# Editing a minibinder against a Pseudomonas immunity protein

The surface covered by the binder was made mostly of beta strands, offering backbone groups for hydrogen bonding alongside a patch of hydrophobic side chains. It belonged to immunity protein 50 of a Pseudomonas polymorphic toxin system. Structures and binding effects alike were computed, so read every outcome as a prediction.

Target sequence: MSNLNSYPDASELFEFFCTEPSFFDGEKGHFAYEISVGSEGVLIFSFSVVEGWVQTVLKFKDNVVTKFLSEGISEVWISTGTDNALCARGGFNGSTVALRLRVYPDLCIDWSILED

Starting binder, 77 residues: NPDRLELVIQGERYEIPRNVPRQVVNTYINADGDIVVDIDLEVEIPDGIEEYEFNFDLPELSDEDLAALDEFLEALQ

The two are predicted to dock like this:
């Protein structure tokens, strides 16, 4: 796996998630952010700079309800405009994988794989 | 495995097949406060492309709904 070529710094991620990481490993560039969503939901967003993966986990009442992990991610960025979204993109074996994650005003997690 | 994208719904793991030209999974909270998972797939068939859509409202998802998704995804492999 190749590493991430670009990713937001800690200040940008703090502004987006409004919290410090719940986990951080400087050697692997592992970061995890836990965000309360709705009344009983928790979003966990995590990635590794060195290993080039991104993961979203949504829990409801302590149960995992959706989980996506994508390897082969090459870039992560925060898109600003009409709404703020955390975006990720990668390519592997003739496909493009993409994430668009919005946490405000409402949670929206959009994962897609599109054959090139 | 670097080629894998996994979908987990209520603790059950589904592997999205890579032979599907377009796969989109959208998860959001609707106006009633329910978690919604929308799955849109485009599948190549001899006559072109067929579109399939699954929509799950959590936590109201039934075991029957999960079994239907599981059976469909297994058939695509």

At the start, the binder's third strand paired with target I109 to E115, while its first and fourth strands covered parts of target L58 to S70. Each round edited the best binder so far, called the parent sequence, and was compared with it.

## Round 1: D70N

D to N at position 70 was predicted to be helpful and entered the parent sequence. Neither side chain at this helix position touched the target steadily. Elsewhere, binder E6 gained a backbone hydrogen bond with target K67, while binder D3, V8 and V24 lost contacts. Removing a negative charge may have suited an acidic target, but the contacts did not explain the gain.

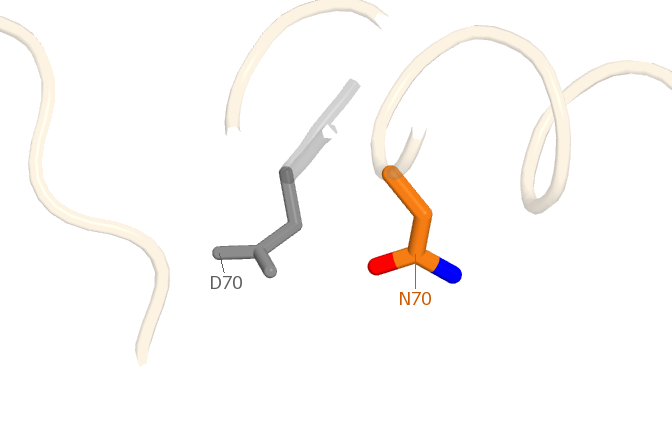
Binder D70N, with the old side chain gray and the new one orange; target residues, blue in these close-ups, are too distant to appear. Here and below, any dashes link polar atoms that lie close in one sampled model; the text counts only contacts that most of the models share.

## Round 2: N26I

N to I at position 26 was expected to reduce affinity sharply, and was discarded. On the third strand, the asparagine had only brushed target C108, I109 and D110. With isoleucine, the binder could not be placed reliably. A small polar side chain may have fitted better beside the target's aspartate.

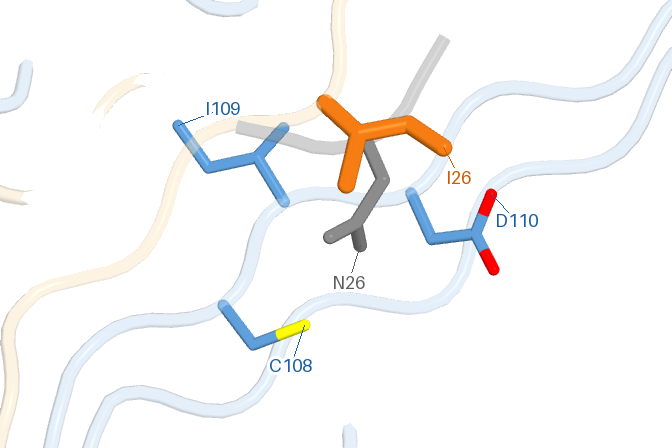
Binder N26I beside target C108, I109 and D110.

## Round 3: G33K

G to K at position 33 was predicted to be very harmful, so glycine stayed. This fourth-strand residue had grazed target F60, and the variant had no dependable binding mode. Glycine allows backbone angles that lysine resists, so the cost may have fallen on the binder's own fold.

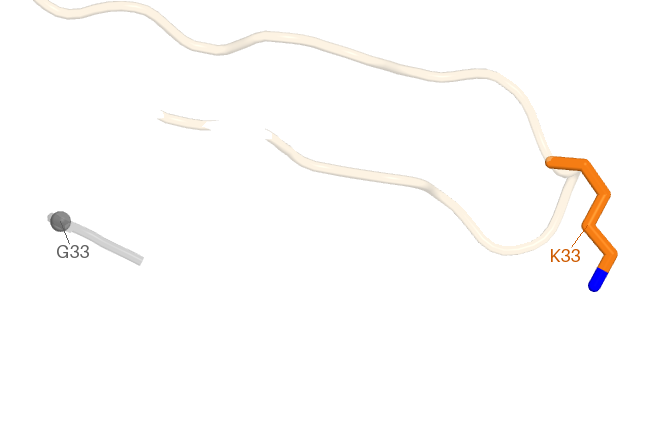
Binder G33K laid onto the parent's pose, with no target residue near enough to draw.

## Round 4: V8R and V24T

V to R at position 8 and V to T at position 24 were together expected to reduce affinity greatly, and both were dropped. Binder V8, on the first strand, had rested against target V64 and made a backbone hydrogen bond with target V65. Binder V24, on the third, had lightly touched target D110 to S112. Both edits added polarity, and either could have caused the uncertain placement that followed.

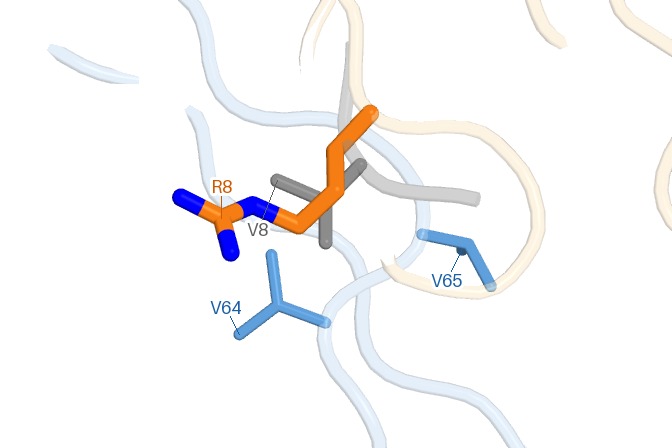
Binder V8R near target V64 and V65.

## Round 5: L7Y and R22L

For L to Y at position 7 with R to L at position 22, the prediction was strongly harmful, and the parent sequence stood. Binder L7 had leaned on target T66, and binder R22 on target L114. No trustworthy complex emerged. Tyrosine may have crowded the first strand, or leucine may have suited the third poorly.

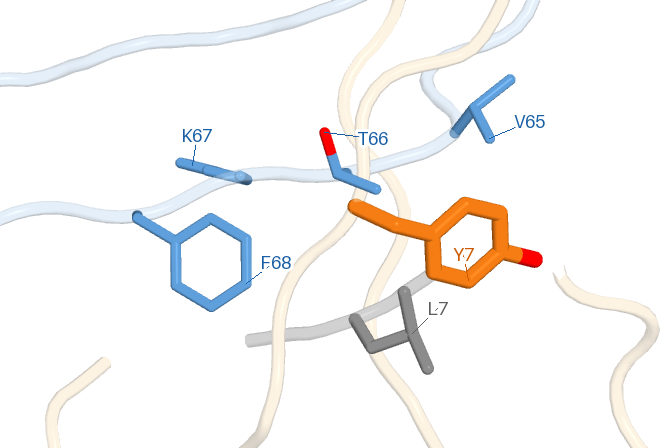
Binder L7Y laid onto the parent's pose, near target V65 to F68.

## Round 6: E6K and R22L

E to K at position 6, paired with R to L at position 22, was also predicted to be very harmful and was rejected. The binder's position became uncertain. Binder E6 had shared a backbone hydrogen bond with target K67, so lysine may have brought like charges together. The position 22 edit was again a suspect, but was not isolated.

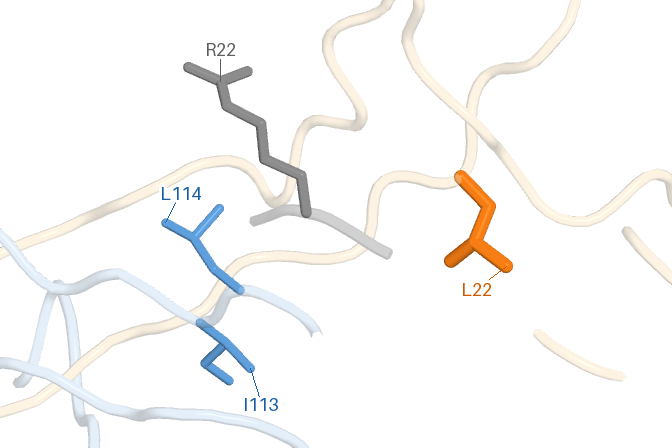
Binder R22L laid onto the parent's pose, near target I113 and L114.

## Round 7: R4Q and I29L

R to Q at position 4 and I to L at position 29 were predicted to be harmless, but brought no gain and were not kept. Position 4 met the target only lightly either way, around target L69. Binder I29 had nestled against target V37 and L107, whereas leucine merely skimmed target G38 and L107. New contacts from binder D3 and E6 may have offset the looser fit.

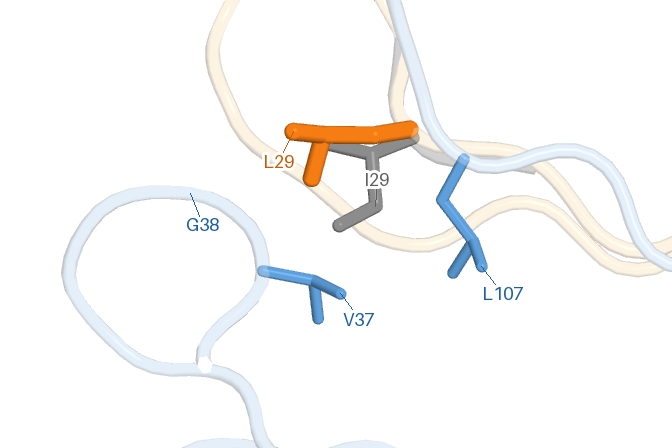
Binder I29L near target V37, G38 and L107.

## Round 8: D3N and P59I

D to N at position 3 and P to I at position 59, both in loops, were expected to enhance affinity and joined the parent sequence. Binder D3 had sat near the like-charged target E71. Asparagine removed that pairing and hydrogen-bonded to target S70, while binder P2 and R4 gained backbone bonds with target E71 and L69. Isoleucine kept the proline's contact with target F60. Charge relief was a plausible cause, though neither edit was tried alone.

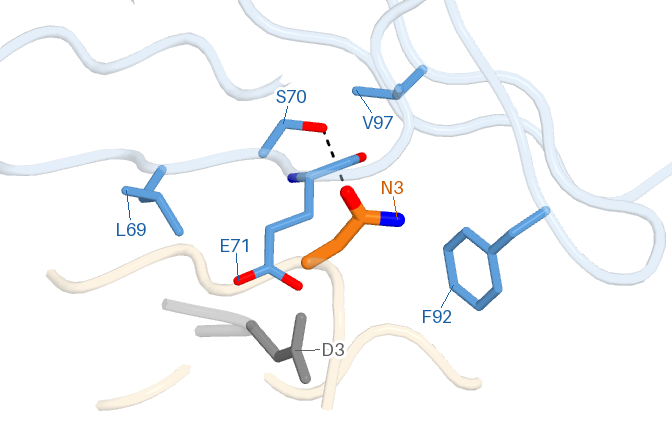
Binder D3N among target L69, S70, E71, F92 and V97.

## Round 9: I29M and V37Q

I to M at position 29 with V to Q at position 37 was expected to reduce affinity severely, and the pair was set aside. Binder I29 had contacted target V37 and L107, while binder V37 had just reached target T66. The variant found no convincing placement. Both edits removed beta-branched side chains, which favor strands, so the binder's sheet may have suffered.

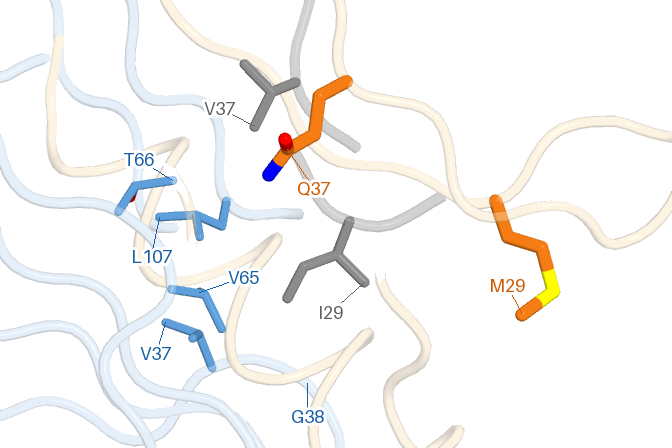
Binder I29M and V37Q laid onto the parent's pose, near target V37, G38, V65, T66 and L107.

## Round 10: N26I

N to I at position 26, now in the updated parent sequence, was again predicted to be very harmful and was discarded. The asparagine's light contact with target C108 to D110 once more gave way to an unresolved binding mode. So little contact could not by itself explain so large an effect.

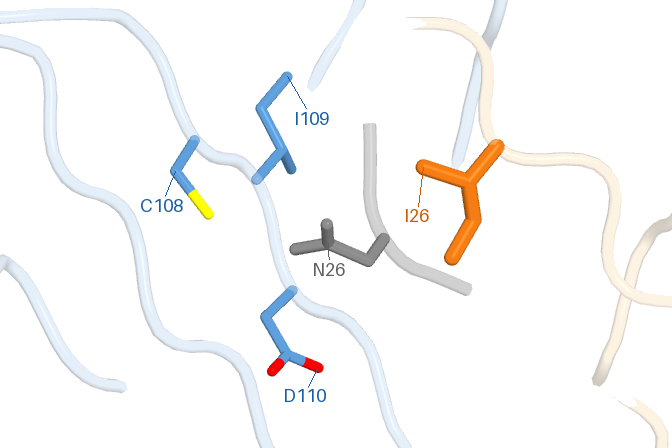
Binder N26I laid onto the parent's pose, beside target C108, I109 and D110.

## Round 11: R22G and Q23L

R to G at position 22 and Q to L at position 23 were expected to leave affinity about unchanged, and were not adopted. Packing against target L114 and I113 disappeared, as did binder P21's hydrogen bond with target E115. However, both new residues made backbone bonds with target I113, and binder E44 no longer lay near the like-charged target E115. The arginine thus appeared dispensable in this combination.

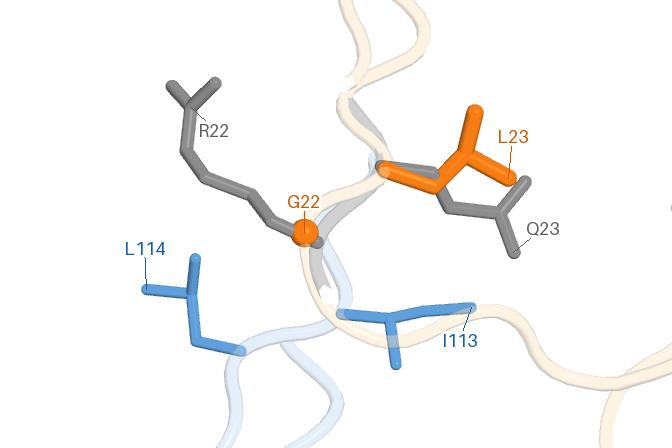
Binder R22G and Q23L beside target I113 and L114.

## Round 12: P21V, I45E and I59F

P to V at position 21, I to E at position 45 and I to F at position 59 were expected to enhance affinity greatly, and all were carried forward. Valine, a better strand former than proline, kept the backbone bond with target E115. Position 45 had no steady target contact before or after. Phenylalanine retained the contact with target F60 and also reached target S39.

The binder shifted. Its I29 met target D106, its L58 met target F60, and its D63 hydrogen-bonded to target N63, while its P2 and N3 lost contacts. Better coverage of target F60 may have helped, but no single edit could be credited.

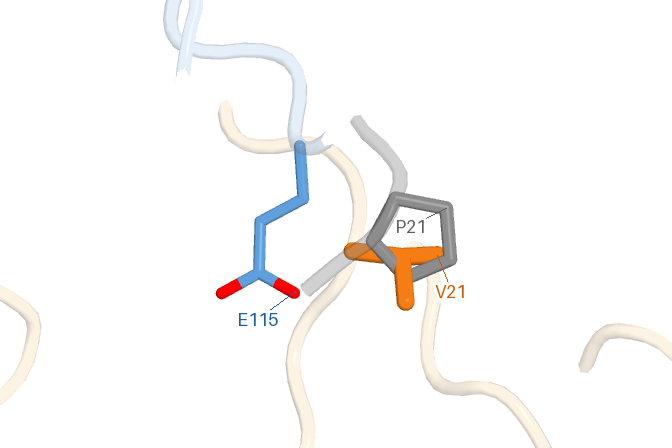
Binder P21V beside target E115.

## Round 13: V24T, V37A and N70A

V to T at position 24, V to A at position 37 and N to A at position 70 were predicted to be very harmful, and none was retained. Binder V24 had pressed against target S112, which threonine only grazed. Binder V37 had contacted target T66, and binder N70 had by now settled against target V64 and V65. Neither alanine held those contacts, probably being too short.

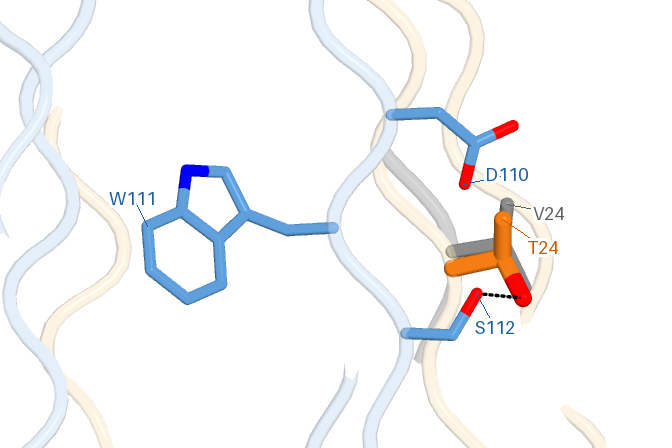
Binder V24T near target D110, W111 and S112.

## Round 14: V21Y and N26R

With V to Y at position 21 and N to R at position 26, affinity was expected to fall steeply, so the parent sequence remained. Tyrosine kept the bond with target E115 and added contact with target L114. Arginine traded a hydrogen bond to the backbone of target I109 for contact with target C108 and a salt bridge with target D110. Yet the binder moved, and its I29, L58 and F59 lost contacts. Attractive local interactions seemed to come at the expense of the wider fit.

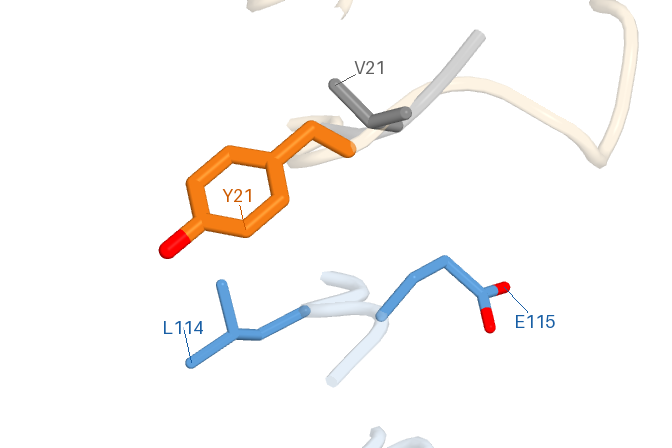
Binder V21Y beside target L114 and E115.

## Round 15: Q23E and Y28K

Q to E at position 23 and Y to K at position 28 were predicted to be harmless, without earning a place in the parent sequence. Glutamate preserved both the backbone bond and the packing with target I113. Lysine, like tyrosine, only brushed target L107 and C108, and binder N26 gained a hydrogen bond to target D110. The strand pairing apparently depended little on these two side chains.

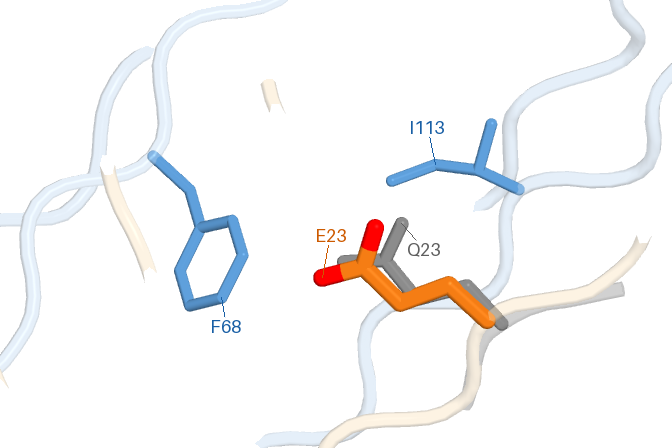
Binder Q23E near target F68 and I113.

## Round 16: V21Y, V24M and T27G

V to Y at position 21, V to M at position 24 and T to G at position 27 were expected to reduce affinity drastically, and were abandoned. The original residues had engaged target E115, S112 and I109, respectively, but the variant could not be positioned with confidence. Removing three beta-branched residues, one for flexible glycine, may have destabilized the pairing strand.

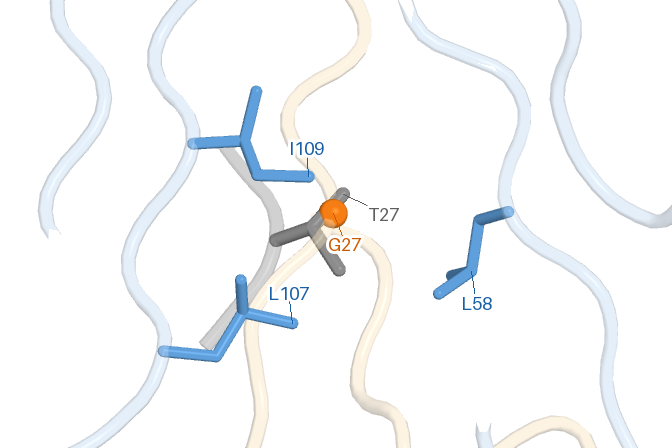
Binder T27G laid onto the parent's pose, near target L58, L107 and I109.

## Round 17: Q23L, F59E and N70E

Q to L at position 23, F to E at position 59 and N to E at position 70 were predicted to be highly harmful, and were left behind. Leucine preserved the contacts with target I113. Binder E59 still touched target F60 and formed a salt bridge with target K61, but lost target S39. Binder E70 lost hold of target V64 and V65, and the binder shifted. Placing charges against this hydrophobic patch was a likely cost.

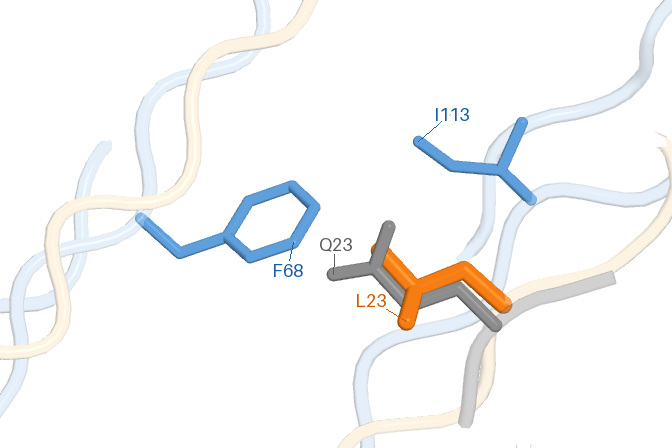
Binder Q23L near target F68 and I113.

## Round 18: L73R

L to R at position 73 was expected to reduce affinity greatly, so leucine stayed. From the helix, it had covered target T66 and F68, whereas arginine made no steady contact. The binder repositioned, and its V25 also lost target F68. This single edit suggested that the aromatic patch needed a nonpolar partner here.

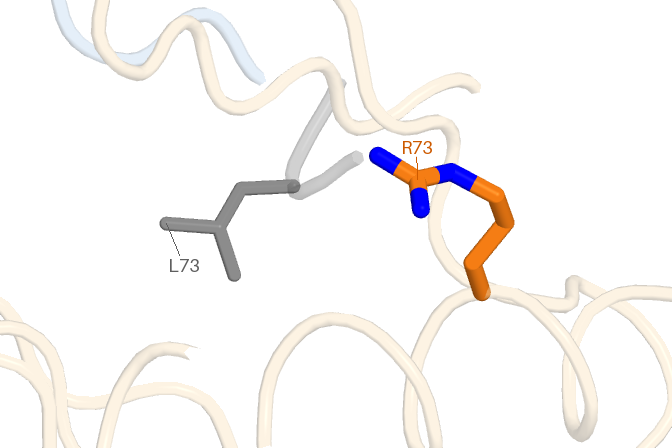
Binder L73R, with the old binder laid onto the new pose and no target residue near enough to draw.

## Round 19: V21K

V to K at position 21 was predicted to be harmless but no better, and valine was retained. Lysine kept the backbone bond with target E115, adding packing and another hydrogen bond to that residue's backbone. Extra contacts at this end of the strand appeared to count for little.

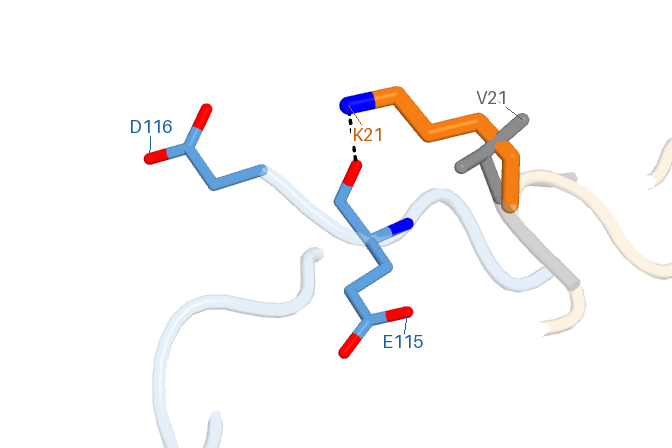
Binder V21K near target E115 and D116.

## The resulting binder

The best design came from round 12, with a confidently modeled interface and far better predicted binding than the start. It carried D to N at positions 3 and 70, P to V at position 21, I to E at position 45 and P to F at position 59.

Final sequence: NPNRLELVIQGERYEIPRNVVRQVVNTYINADGDIVVDIDLEVEEPDGIEEYEFNFDLFELSDEDLAALNEFLEALQ

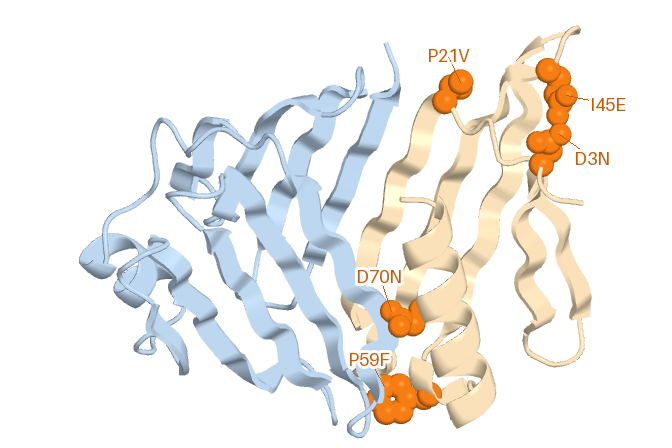
The whole final complex, with the target pale blue, the binder pale orange and side chains that differ from the start as orange spheres.

## What this target wants from a binder

The predictions favored a strand whose backbone paired with target I109, W111, I113 and E115 through binder positions 27, 25, 23 and 21. Beta-branched V24, V25, T27 and I29 suited that binder strand, and position 26 favored the small, polar asparagine. Positions 21, 23 and 28 tolerated some variation, including charge.

They also favored nonpolar cover for target F60, V65, T66 and F68. Binder I35, L58, F59 and L66 gathered around target F60, binder L69 met target V65, and binder V37 and L73 met target T66, with L73 also covering target F68. Neutral N70 lay against target V64 and V65, and binder D63 hydrogen-bonded to target N63.

The clearest edits to avoid were isoleucine at binder position 26, lysine at 33 and arginine at 73. Combined edits also argued against shortening side chains at 37 and 70, or putting acids at 59 and 70. Overall, the predictions favored preserving strand pairing and hydrophobic coverage over adding a salt bridge.